An aspartate flanked by a proline and a leucine stands out in a loop of the target, an abnormal spindle-like microcephaly-associated protein ASH domain-containing protein. The binder is an antibody Fv that spans this loop and the neighboring loops and strands.

Target sequence: MKIFKDPDLKEEIKAINFGKVKVGQSKEVTVWLLNDSKGILTNLAFEFSSPLPPSEKIEVVKAPVTIQPGKAEPLTLRWRPSAKFEQALEIGIRVTGEIVYVAKRKIEVEEEVKK

Starting antibody: VH: QVQLVQSGAEVKKPGSSVKVSCKASGYTFTDYHFHWVRQAPGQGLEWIGYIFPKLGLAEYNQKFKDKATITADESTNTAYMELSSLRSEDTAVYYCARGYNALDYWGQGTLVTVSS VL: DIQMTQSPSTLSASVGDRVTITCSASSSRGFLHWYQQKPGKAPKLLIYTTSKLASGVPARFSGSGSGTEFTLTISSLQPDDFATYYCHQFNANLQTFGQGTKVEVK

This is the structural model for those sequences.
């Protein structure tokens, strides 16, 4: 799997950048997930590596249910800080799921985007 | 620099077939979708289909599903489009182009003329 | 069925004019791209994702829009800008081009 900043798949990313967000505000970021495997990608799960404390979570606003082979689908994330954070936020992401091909087979699909 | 270089012009009779090639250089061929677009004389642009060379996966505009066959050869960084059962209305310039949604680089075009 | 309509079909203009071309999409989903094509040449990407300039495109070109209505603007037309312009959208797994707008010498 590859992760892109844009819907035209021109800029592959290493981190998801939220910038600076004030308490009481929110920021949404959309990235595009390319299924570069031959099977249908399903049962997606998302893990984030971030500097935020465990009580501060990155919200998944919209996620694809499946991604067809050779296609990209948007993933929309939201950060709504409940405590002051002085720095621009960048996070890593790990995507896991199941690839369905000719016969059902579980394959861990990983894409780690971090700093 | 990204370059897409197409095969030369073709003159064909109705009912025959033609295979147009497009050789890519200056980028990782398997990382990008690869499209074919046609333009009949004096007309606009019409999308035919694409291939994702990494997967050998092709998808077509329904209008061209029975007309065009798109393939790729990773070993030569070359995409192909074969047109079958040619008719006079298939006379056009055929372009290859790179991109997922936006087509950022284009070949020079291949004129296919179908006449008796 | 996805349809894209450009307006006008032909536009006569002089060097230095501000030129605006519109594209109406039948769907508010997806992103819109603009291409320039000169006679005997392949199309060239100008604007992608509604408003982003492609590499090497002069700043006098700009794109805007949302929903189903989009515009390409040339702030001060130059001699090199006499060409045909196409809008393009990927929508519902179909790539669709507008019919084109020819910008010609007044």
């Amino acid at each position: 799997m590859k992760i892109f900043k844009d819907p035209d798949l021109k800029e592959e990313i290493k981190a998801i950048n939220f910038g600076k967000v004030k308490v009481g505000q929110s920021k949404e970021v959309t990235v595009w997930l390319l299924n570069d495997s031959k099977g249908i990608l399903t049962n997606l799960a998302f893990e984030f590596s971030s500097p935020l404390p465990p009580s501060e979570k990155i919200e998944v606003v919209k996620a694809p249910v499946t991604i067809q082979p050779g296609k990209a689908e948007p993933l929309t994330l939201r950060w709504r800080p409940s405590a002051k954070f002085e720095q621009a936020l960048e996070i890593g992401i790990r995507v896991t799921g199941e690839i369905v091909y000719v016969a059902k087979r579980k394959i861990e699909v990983e894409e780690e985007v971090k700093k | 620099q990204v370059q897409l270089v197409q095969s030369g012009a073709e003159v064909k009779k109705p009912g025959s077939s033609v295979k147009v090639s497009c050789k890519a250089s200056g980028y990782t061929f398997t990382d990008y979708h690869f499209h074919w677009v046609r333009q009949a004389p004096g007309q606009g642009l019409e999308w035919i289909g694409y291939i994702f060379p990494k997967l050998g996966l092709a998808e077509y505009n329904q209008k061209f599903k029975d007309k065009a066959t798109i393939t790729a050869d990773e070993s030569t960084n070359t995409a192909y489009m074969e047109l079958s059962s040619l008719r006079s209305e298939d006379t056009a310039v055929y372009y290859c182009a790179r991109g997922y949604n936006a087509l950022d680089y284009w070949g020079q075009g291949t004129l296919v003329t179908v006449s008796s | 069925d996805i349809q894209m309509t450009q307006s006008p079909s032909t536009l006569s203009a002089s060097v230095g004019d501000r030129v605006t071309i519109t594209c109406s999409a039948s769907s508010s989903r997806g992103f819109l791209h603009w291409y320039q094509q000169k006679p005997g040449k392949a199309p060239k990407l100008l604007i992608y994702t509604t408003s982003k300039l492609a590499s090497g495109v002069p700043a006098r070109f700009s794109g805007s829009g949302s929903g189903t209505e989009f515009t390409l603007t040339i702030s001060s037309l130059q001699p090199d800008d006499f060409a045909t312009y196409y809008c393009h959208q990927f929508n519902a797994n179909l790539q669709t081009f507008g019919q084109g707008t020819k910008v010609e010498v007044k």

All structures and binding effects here are computed, and none has been tested by experiment. Residues are numbered sequentially along each chain, not by an antibody scheme.

## Candidate 1

Heavy-chain H33, in CDR-H1, hydrogen-bonds to the backbone of target G70. What does H33F do?

Computed binding falls sharply, and the model cannot place the antibody reliably. Phenylalanine cannot make that hydrogen bond, which may matter in these surroundings. The starting design remains the parent, the best design so far.

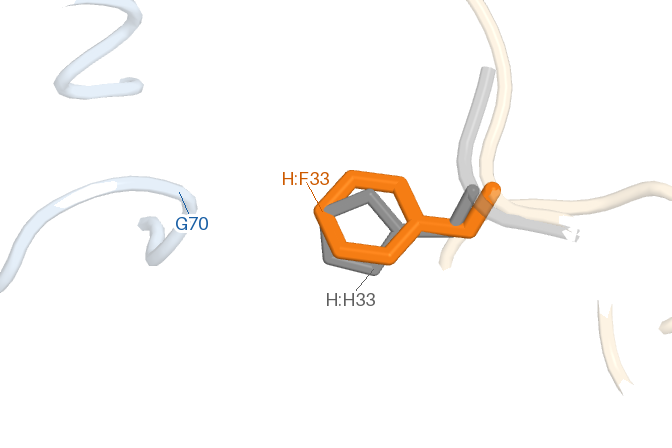
Heavy-chain H33F is overlaid on the parent's pose, with the old side chain gray, the new one orange and target G70 blue. Here and below, any dashes link polar atoms that lie close in one sampled model; the discussion ignores those that don't recur across predictions.

## Candidate 2

In CDR-H2, heavy-chain L55 lies against target D36, S37, K38 and P69, and heavy-chain L57 also meets P69. How do L55R and L57F fare together?

The model finds this candidate far less likely to bind, so neither edit is kept. No dependable complex emerges. Larger side chains may crowd target P69, but either edit could be responsible.

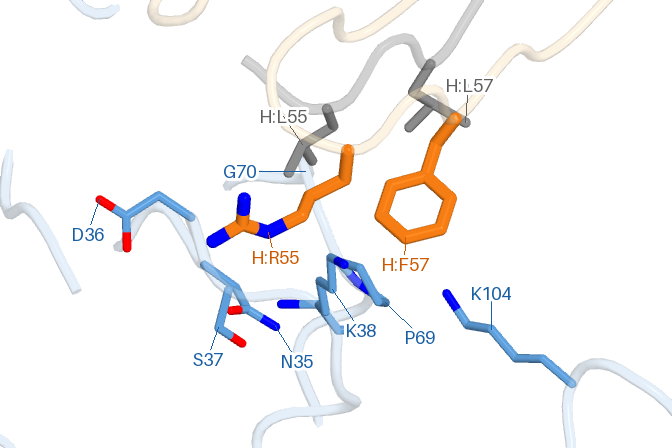
Heavy-chain L55R and L57F appear near target D36, S37, K38 and P69.

## Candidate 3

Heavy-chain A102, in CDR-H3, hydrogen-bonds through its backbone to target D8. What follows from adding a hydroxyl with A102S?

The edit is predicted to improve binding and joins the parent. Serine keeps the backbone bond and adds a side-chain bond to D8. The backbone of heavy-chain N101 now bonds to D8 too, while light-chain T49 loses its bond. A small extra donor beside the carboxylate probably explains the gain.

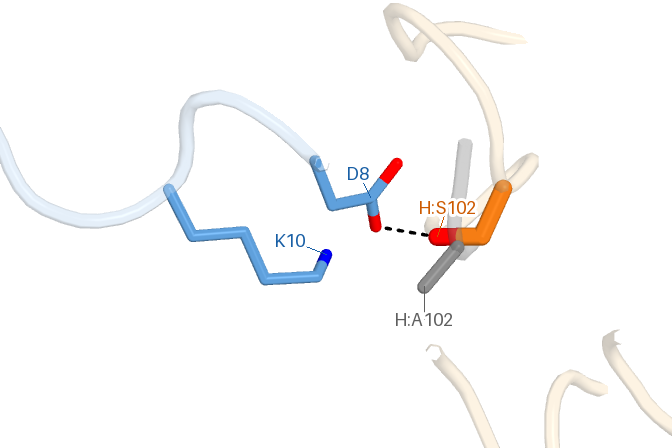
Heavy-chain A102S is shown with target D8 and K10.

## Candidate 4

Heavy-chain L55 covers target D36, S37, K38 and P69, whereas heavy-chain L103, in CDR-H3, has no lasting target contact. What comes of L55I with L103F?

The modelled interaction gets stronger, and both edits carry forward. Isoleucine retains every contact except D36, and the phenylalanine gains none. These contacts do not explain the improvement, and neither edit can take sole credit.

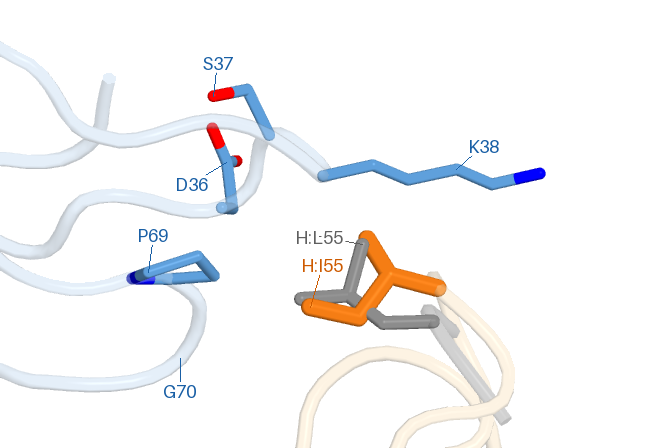
Heavy-chain L55I is drawn beside target D36, S37, K38 and P69.

## Candidate 5

Heavy-chain Y50 hydrogen-bonds to target K71, and heavy-chain Y100 rests on target L9, K71 and A72, bonding to the A72 backbone. Heavy-chain S102 bonds to target D8 and K10, and heavy-chain D104 forms a salt bridge with K10. What happens with Y50F, Y100F, S102R and D104N?

They are expected to reduce affinity greatly, and the parent stays. The antibody's placement becomes too uncertain to read contacts. Removing two hydroxyls and a negative charge, while putting a bulky cation near target K10, plausibly dismantles several polar interactions at once.

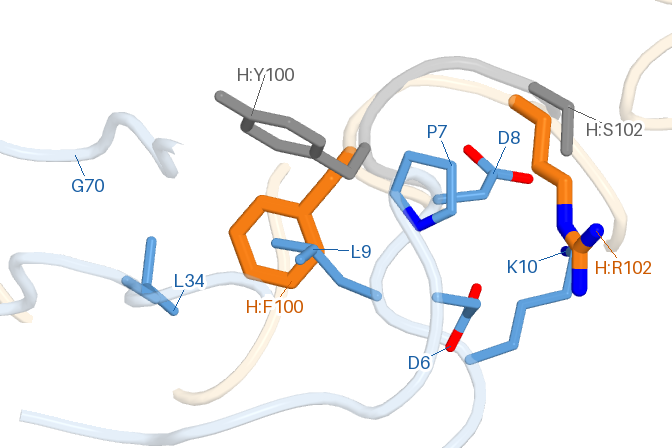
Heavy-chain Y100F and S102R are overlaid on the parent's pose near target D8, L9 and K10.

## Candidate 6

Heavy-chain H33 bonds to the target G70 backbone, and light-chain F31, in CDR-L1, sits against target P7. Heavy-chain Y32 and G56 make no stable contact. What is the effect of heavy-chain Y32Q, H33F and G56D with light-chain F31Y?

Computed binding goes up, and all four edits enter the parent. Heavy-chain F33 now lies against target L34 and G70, light-chain Y31 stays on P7, and the other two still lack steady contacts. Nonpolar packing may compensate for the lost hydrogen bond. Yet H33F alone was strongly unfavorable in the starting design, so its value seems to depend on accompanying or earlier edits.

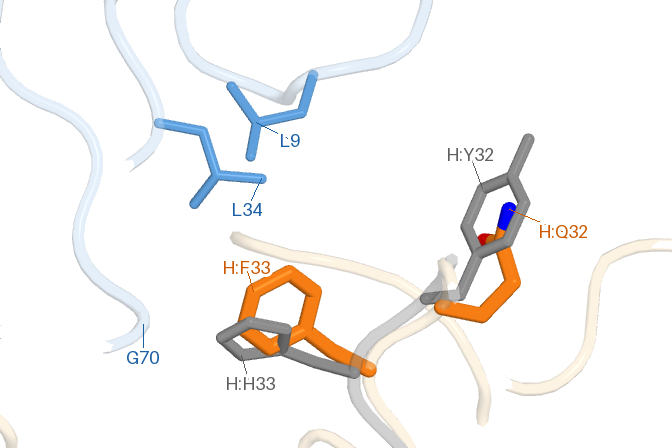
Heavy-chain H33F and Y32Q appear with target L9, L34 and G70.

## Candidate 7

Heavy-chain F52 contacts target D36 and G70, and heavy-chain N101 bonds to target D8 and the P7 backbone. Light-chain S51 and Q95 have no regular target partner. Where do heavy-chain F52Y and N101R with light-chain S51D and Q95S lead?

Predicted binding is about the same, so the parent stands. Tyrosine preserves the ring's contacts, and the light-chain edits add none. Arginine loses the P7 bond but retains the one to D8, presumably because that bond uses the antibody's backbone.

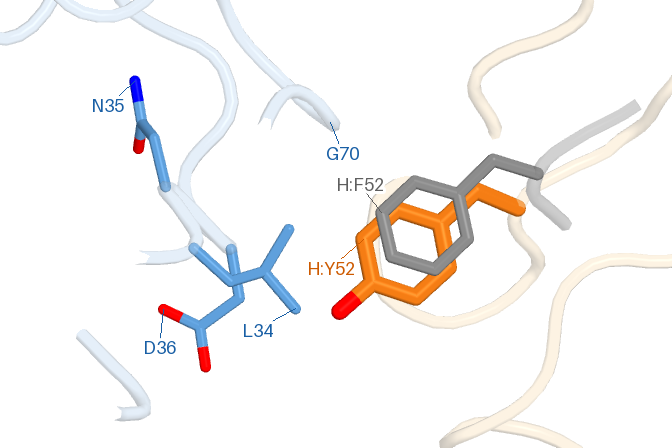
Heavy-chain F52Y is shown near target D36 and G70.

## Candidate 8

Target K10 pairs with heavy-chain D104 and leans on light-chain framework residue Y48. Light-chain Y31 meets target P7, while light-chain T49 grazes P7 and D8. How does heavy-chain D104E fare with light-chain Y31L, Y48K and T49F?

The modelled interaction gets much weaker, and the edits are dropped. Glutamate keeps the salt bridge and light-chain F49 settles against P7 and D8, but light-chain L31 loses its contact. Light-chain K48 puts a positive charge beside target K10, making repulsion a likely, though unisolated, cause.

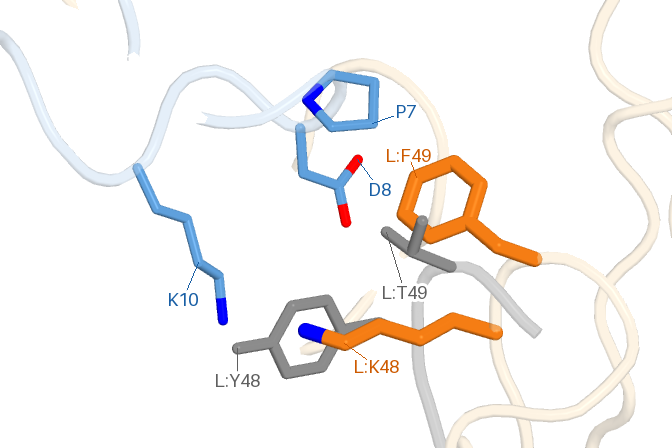
Light-chain Y48K and T49F are drawn with target P7, D8 and K10.

## Candidate 9

Heavy-chain F33 covers target L34 and G70, heavy-chain L57 meets target P69, and heavy-chain D104 pairs with target K10. Light-chain Y31 rests on target P7. What results from heavy-chain F33E, L57I and D104S with light-chain Y31L?

The set is predicted to impair binding severely and is discarded. The P69 and P7 contacts survive, but glutamate only brushes G70, and serine offers K10 a hydrogen bond instead of a salt bridge. Heavy-chain D31 gains packing against target K2 but nears the like-charged target D36. Lost nonpolar packing and poorer charge pairing probably both contribute.

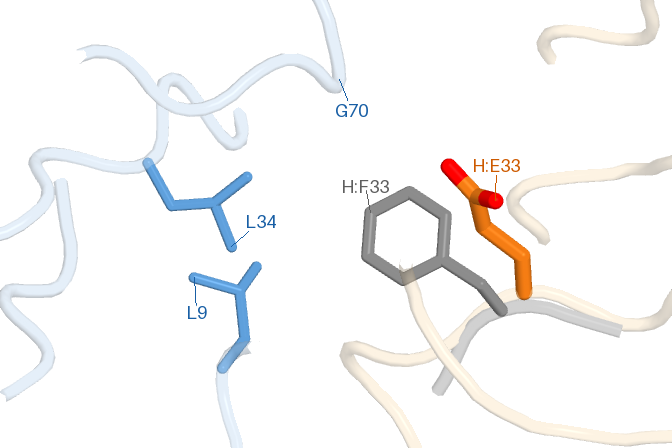
Heavy-chain F33E appears beside target L9, L34 and G70.

## Candidate 10

Heavy-chain F52 lies over target D36 and G70, and light-chain L32 has no persistent target contact. Does pairing heavy-chain F52Y with light-chain L32V matter?

Computed binding hardly moves, leaving the parent in place. Tyrosine touches the same residues and valine adds no contact, so the interface appears largely undisturbed.

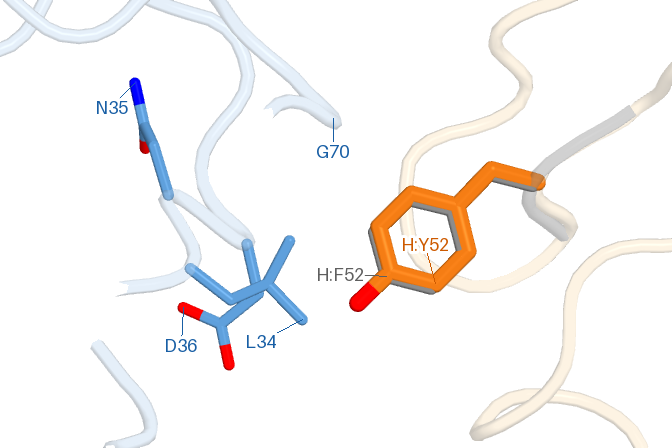
Heavy-chain F52Y is drawn with target L34, N35, D36 and G70.

## Candidate 11

What does heavy-chain F52Y do alone, where phenylalanine meets target D36 and G70?

Expected affinity is essentially unchanged, and the parent keeps phenylalanine. The contacts are again the same. With the edit isolated, the likely reading is that the ring supplies the packing and the hydroxyl adds little.

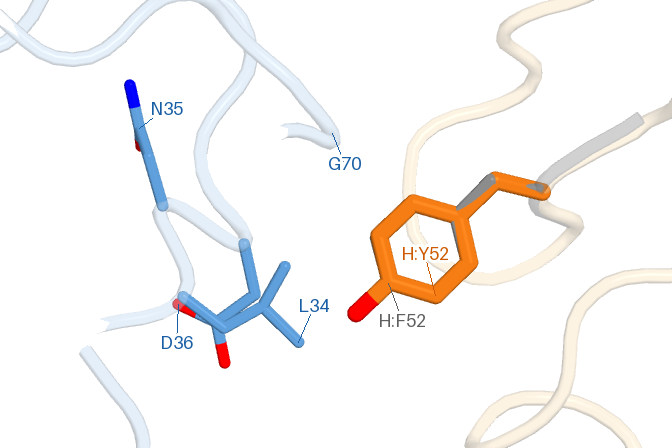
Heavy-chain F52Y appears next to target D36 and G70.

## Candidate 12

Light-chain Q95, in CDR-L3, has no steady hold on the target. What if light-chain Q95S accompanies heavy-chain F52Y, at the ring touching target D36 and G70?

By the model, this candidate is about as likely to bind as the parent, which is retained. Tyrosine packs as before and serine finds no target partner, consistent with two neutral edits.

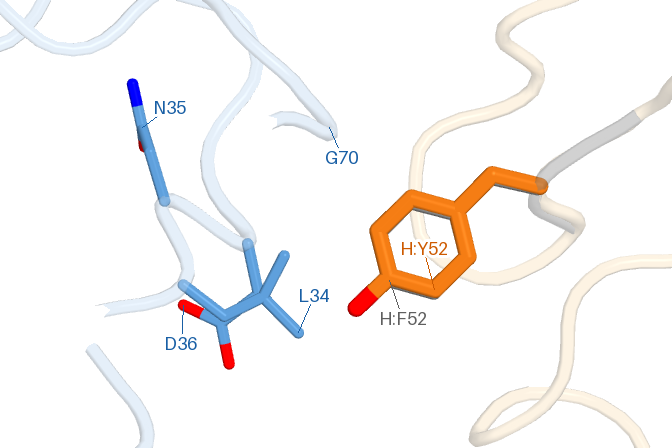
Heavy-chain F52Y is shown alongside target L34, N35, D36 and G70.

## Candidate 13

Heavy-chain D31 forms a salt bridge with target K2, while heavy-chain Y50 and S102 hydrogen-bond to target K71 and D8, respectively. Light-chain T49 skims target P7 and D8. What do heavy-chain D31S, Y50F and S102T do with light-chain T49R?

Computed binding goes down, so the parent is kept. Arginine packs against P7 and forms a salt bridge with D8, but all three edited heavy-chain residues lose their polar bonds. Also gone are the heavy-chain N101 bond to D8, the heavy-chain L57 contact with target P69 and the light-chain Y48 contact with target K10. One new ion pair apparently cannot repay such widespread losses.

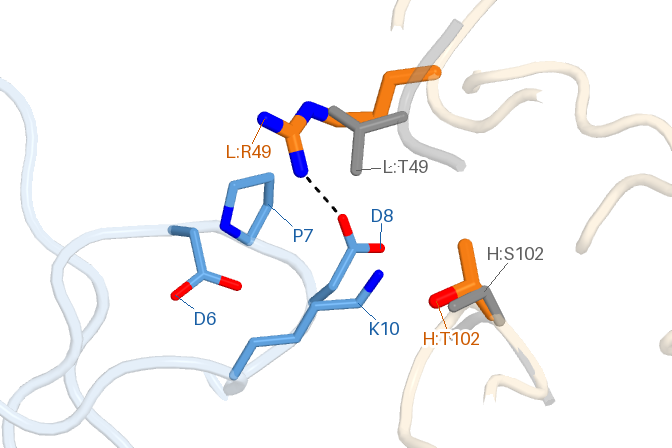
Light-chain T49R and heavy-chain S102T appear near target P7, D8 and K10.

## Candidate 14

Heavy-chain I55 rests on target S37, K38 and P69. Light-chain F90 just reaches target K71, and light-chain R29 and L94 lack stable contacts. What follows from heavy-chain I55L with light-chain R29V, F90K and L94T?

The modelled interaction stays about as strong, and nothing carries forward. Leucine regains target D36, while none of the edited light-chain residues engages the target. Heavy-chain F33 loses target L34, and light-chain N93 loses a hydrogen bond to K71. These changes may offset one another or simply be minor.

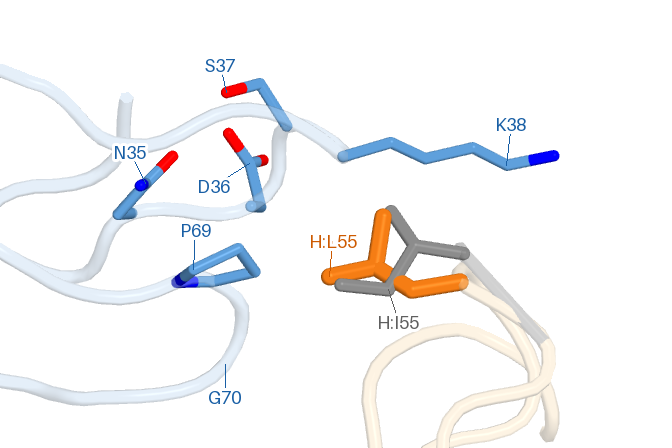
Heavy-chain I55L is drawn near target D36, S37, K38 and P69.

## Candidate 15

Light-chain R29, in CDR-L1, makes no sustained contact with the target. What does R29V do by itself?

Predicted binding holds roughly level, and the parent remains. Valine makes no contact either, which suggests that the charge here matters little to recognition.

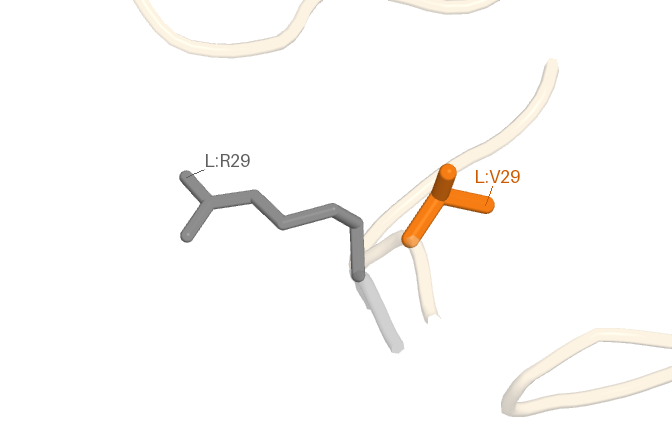
Light-chain R29V is shown with no target residue close enough to draw.

## Candidate 16

Heavy-chain F33 touches target L34 and G70, heavy-chain I55 touches target S37, K38 and P69, and light-chain Y31 touches target P7. Heavy-chain Q32 has no steady partner. What happens when heavy-chain Q32Y, F33H and I55L and light-chain Y31F restore the starting residues?

The reversions are expected to reduce affinity and are not adopted. Histidine recovers its G70 backbone bond but gives up L34, leucine regains target D36, and light-chain F31 stays on P7. Heavy-chain Y32 adds no contact, and light-chain N93 loses its bond to target K71. Candidate 14 lost the same L34 and K71 contacts without a clear penalty, so those losses alone do not explain the decline.

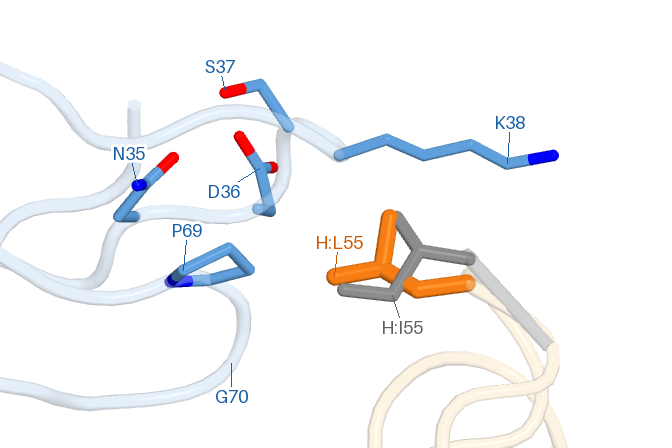
Heavy-chain I55L appears with target D36, S37, K38 and P69.

## What the target wants

The best design is candidate 6, which is predicted to bind far better than the start. It carries heavy-chain Y32Q, H33F, L55I, G56D, A102S and L103F, plus light-chain F31Y.

Final antibody: VH: QVQLVQSGAEVKKPGSSVKVSCKASGYTFTDQFFHWVRQAPGQGLEWIGYIFPKIDLAEYNQKFKDKATITADESTNTAYMELSSLRSEDTAVYYCARGYNSFDYWGQGTLVTVSS VL: DIQMTQSPSTLSASVGDRVTITCSASSSRGYLHWYQQKPGKAPKLLIYTTSKLASGVPARFSGSGSGTEFTLTISSLQPDDFATYYCHQFNANLQTFGQGTKVEVK

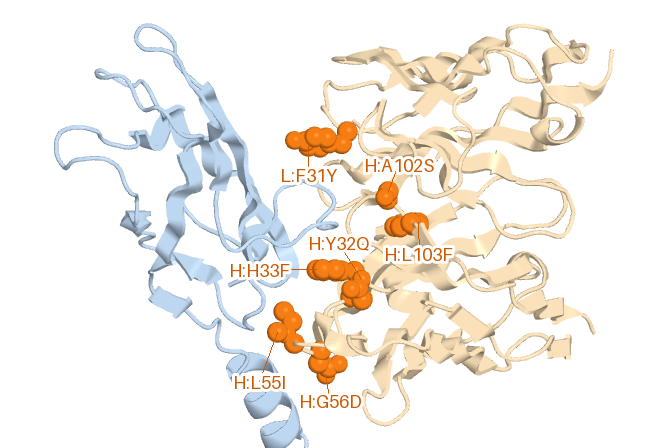
The whole final complex shows the target in pale blue, the antibody in pale orange and side chains that differ from the start as orange spheres.

Along the target loop from P7 to K10, the predictions favor a small hydrogen-bond donor at heavy-chain 102, which joins the heavy-chain N101 backbone in holding D8. They also favor an acid at heavy-chain 104 and tyrosine at light-chain 48 around K10, and an aromatic ring at light-chain 31 against P7. Heavy-chain Y100 spans target L9 and A72.

Across target L34 to K38, P69 and G70, the favored surface is mostly nonpolar: phenylalanine or tyrosine at heavy-chain 52, aliphatic residues at 55 and 57, and phenylalanine at 33, though only alongside other edits. Polar partners complete the site, with heavy-chain D31 facing target K2, heavy-chain K54 facing target D36, and heavy-chain Y50 and E59 and light-chain N93 facing target K71.

The predictions disfavor positive charge beside target K10, an acid at heavy-chain 33, bulkier residues at heavy-chain 55 and 57, and removing several polar bonds together. Each of these warnings comes from combined edits, so the cost of any single one remains uncertain.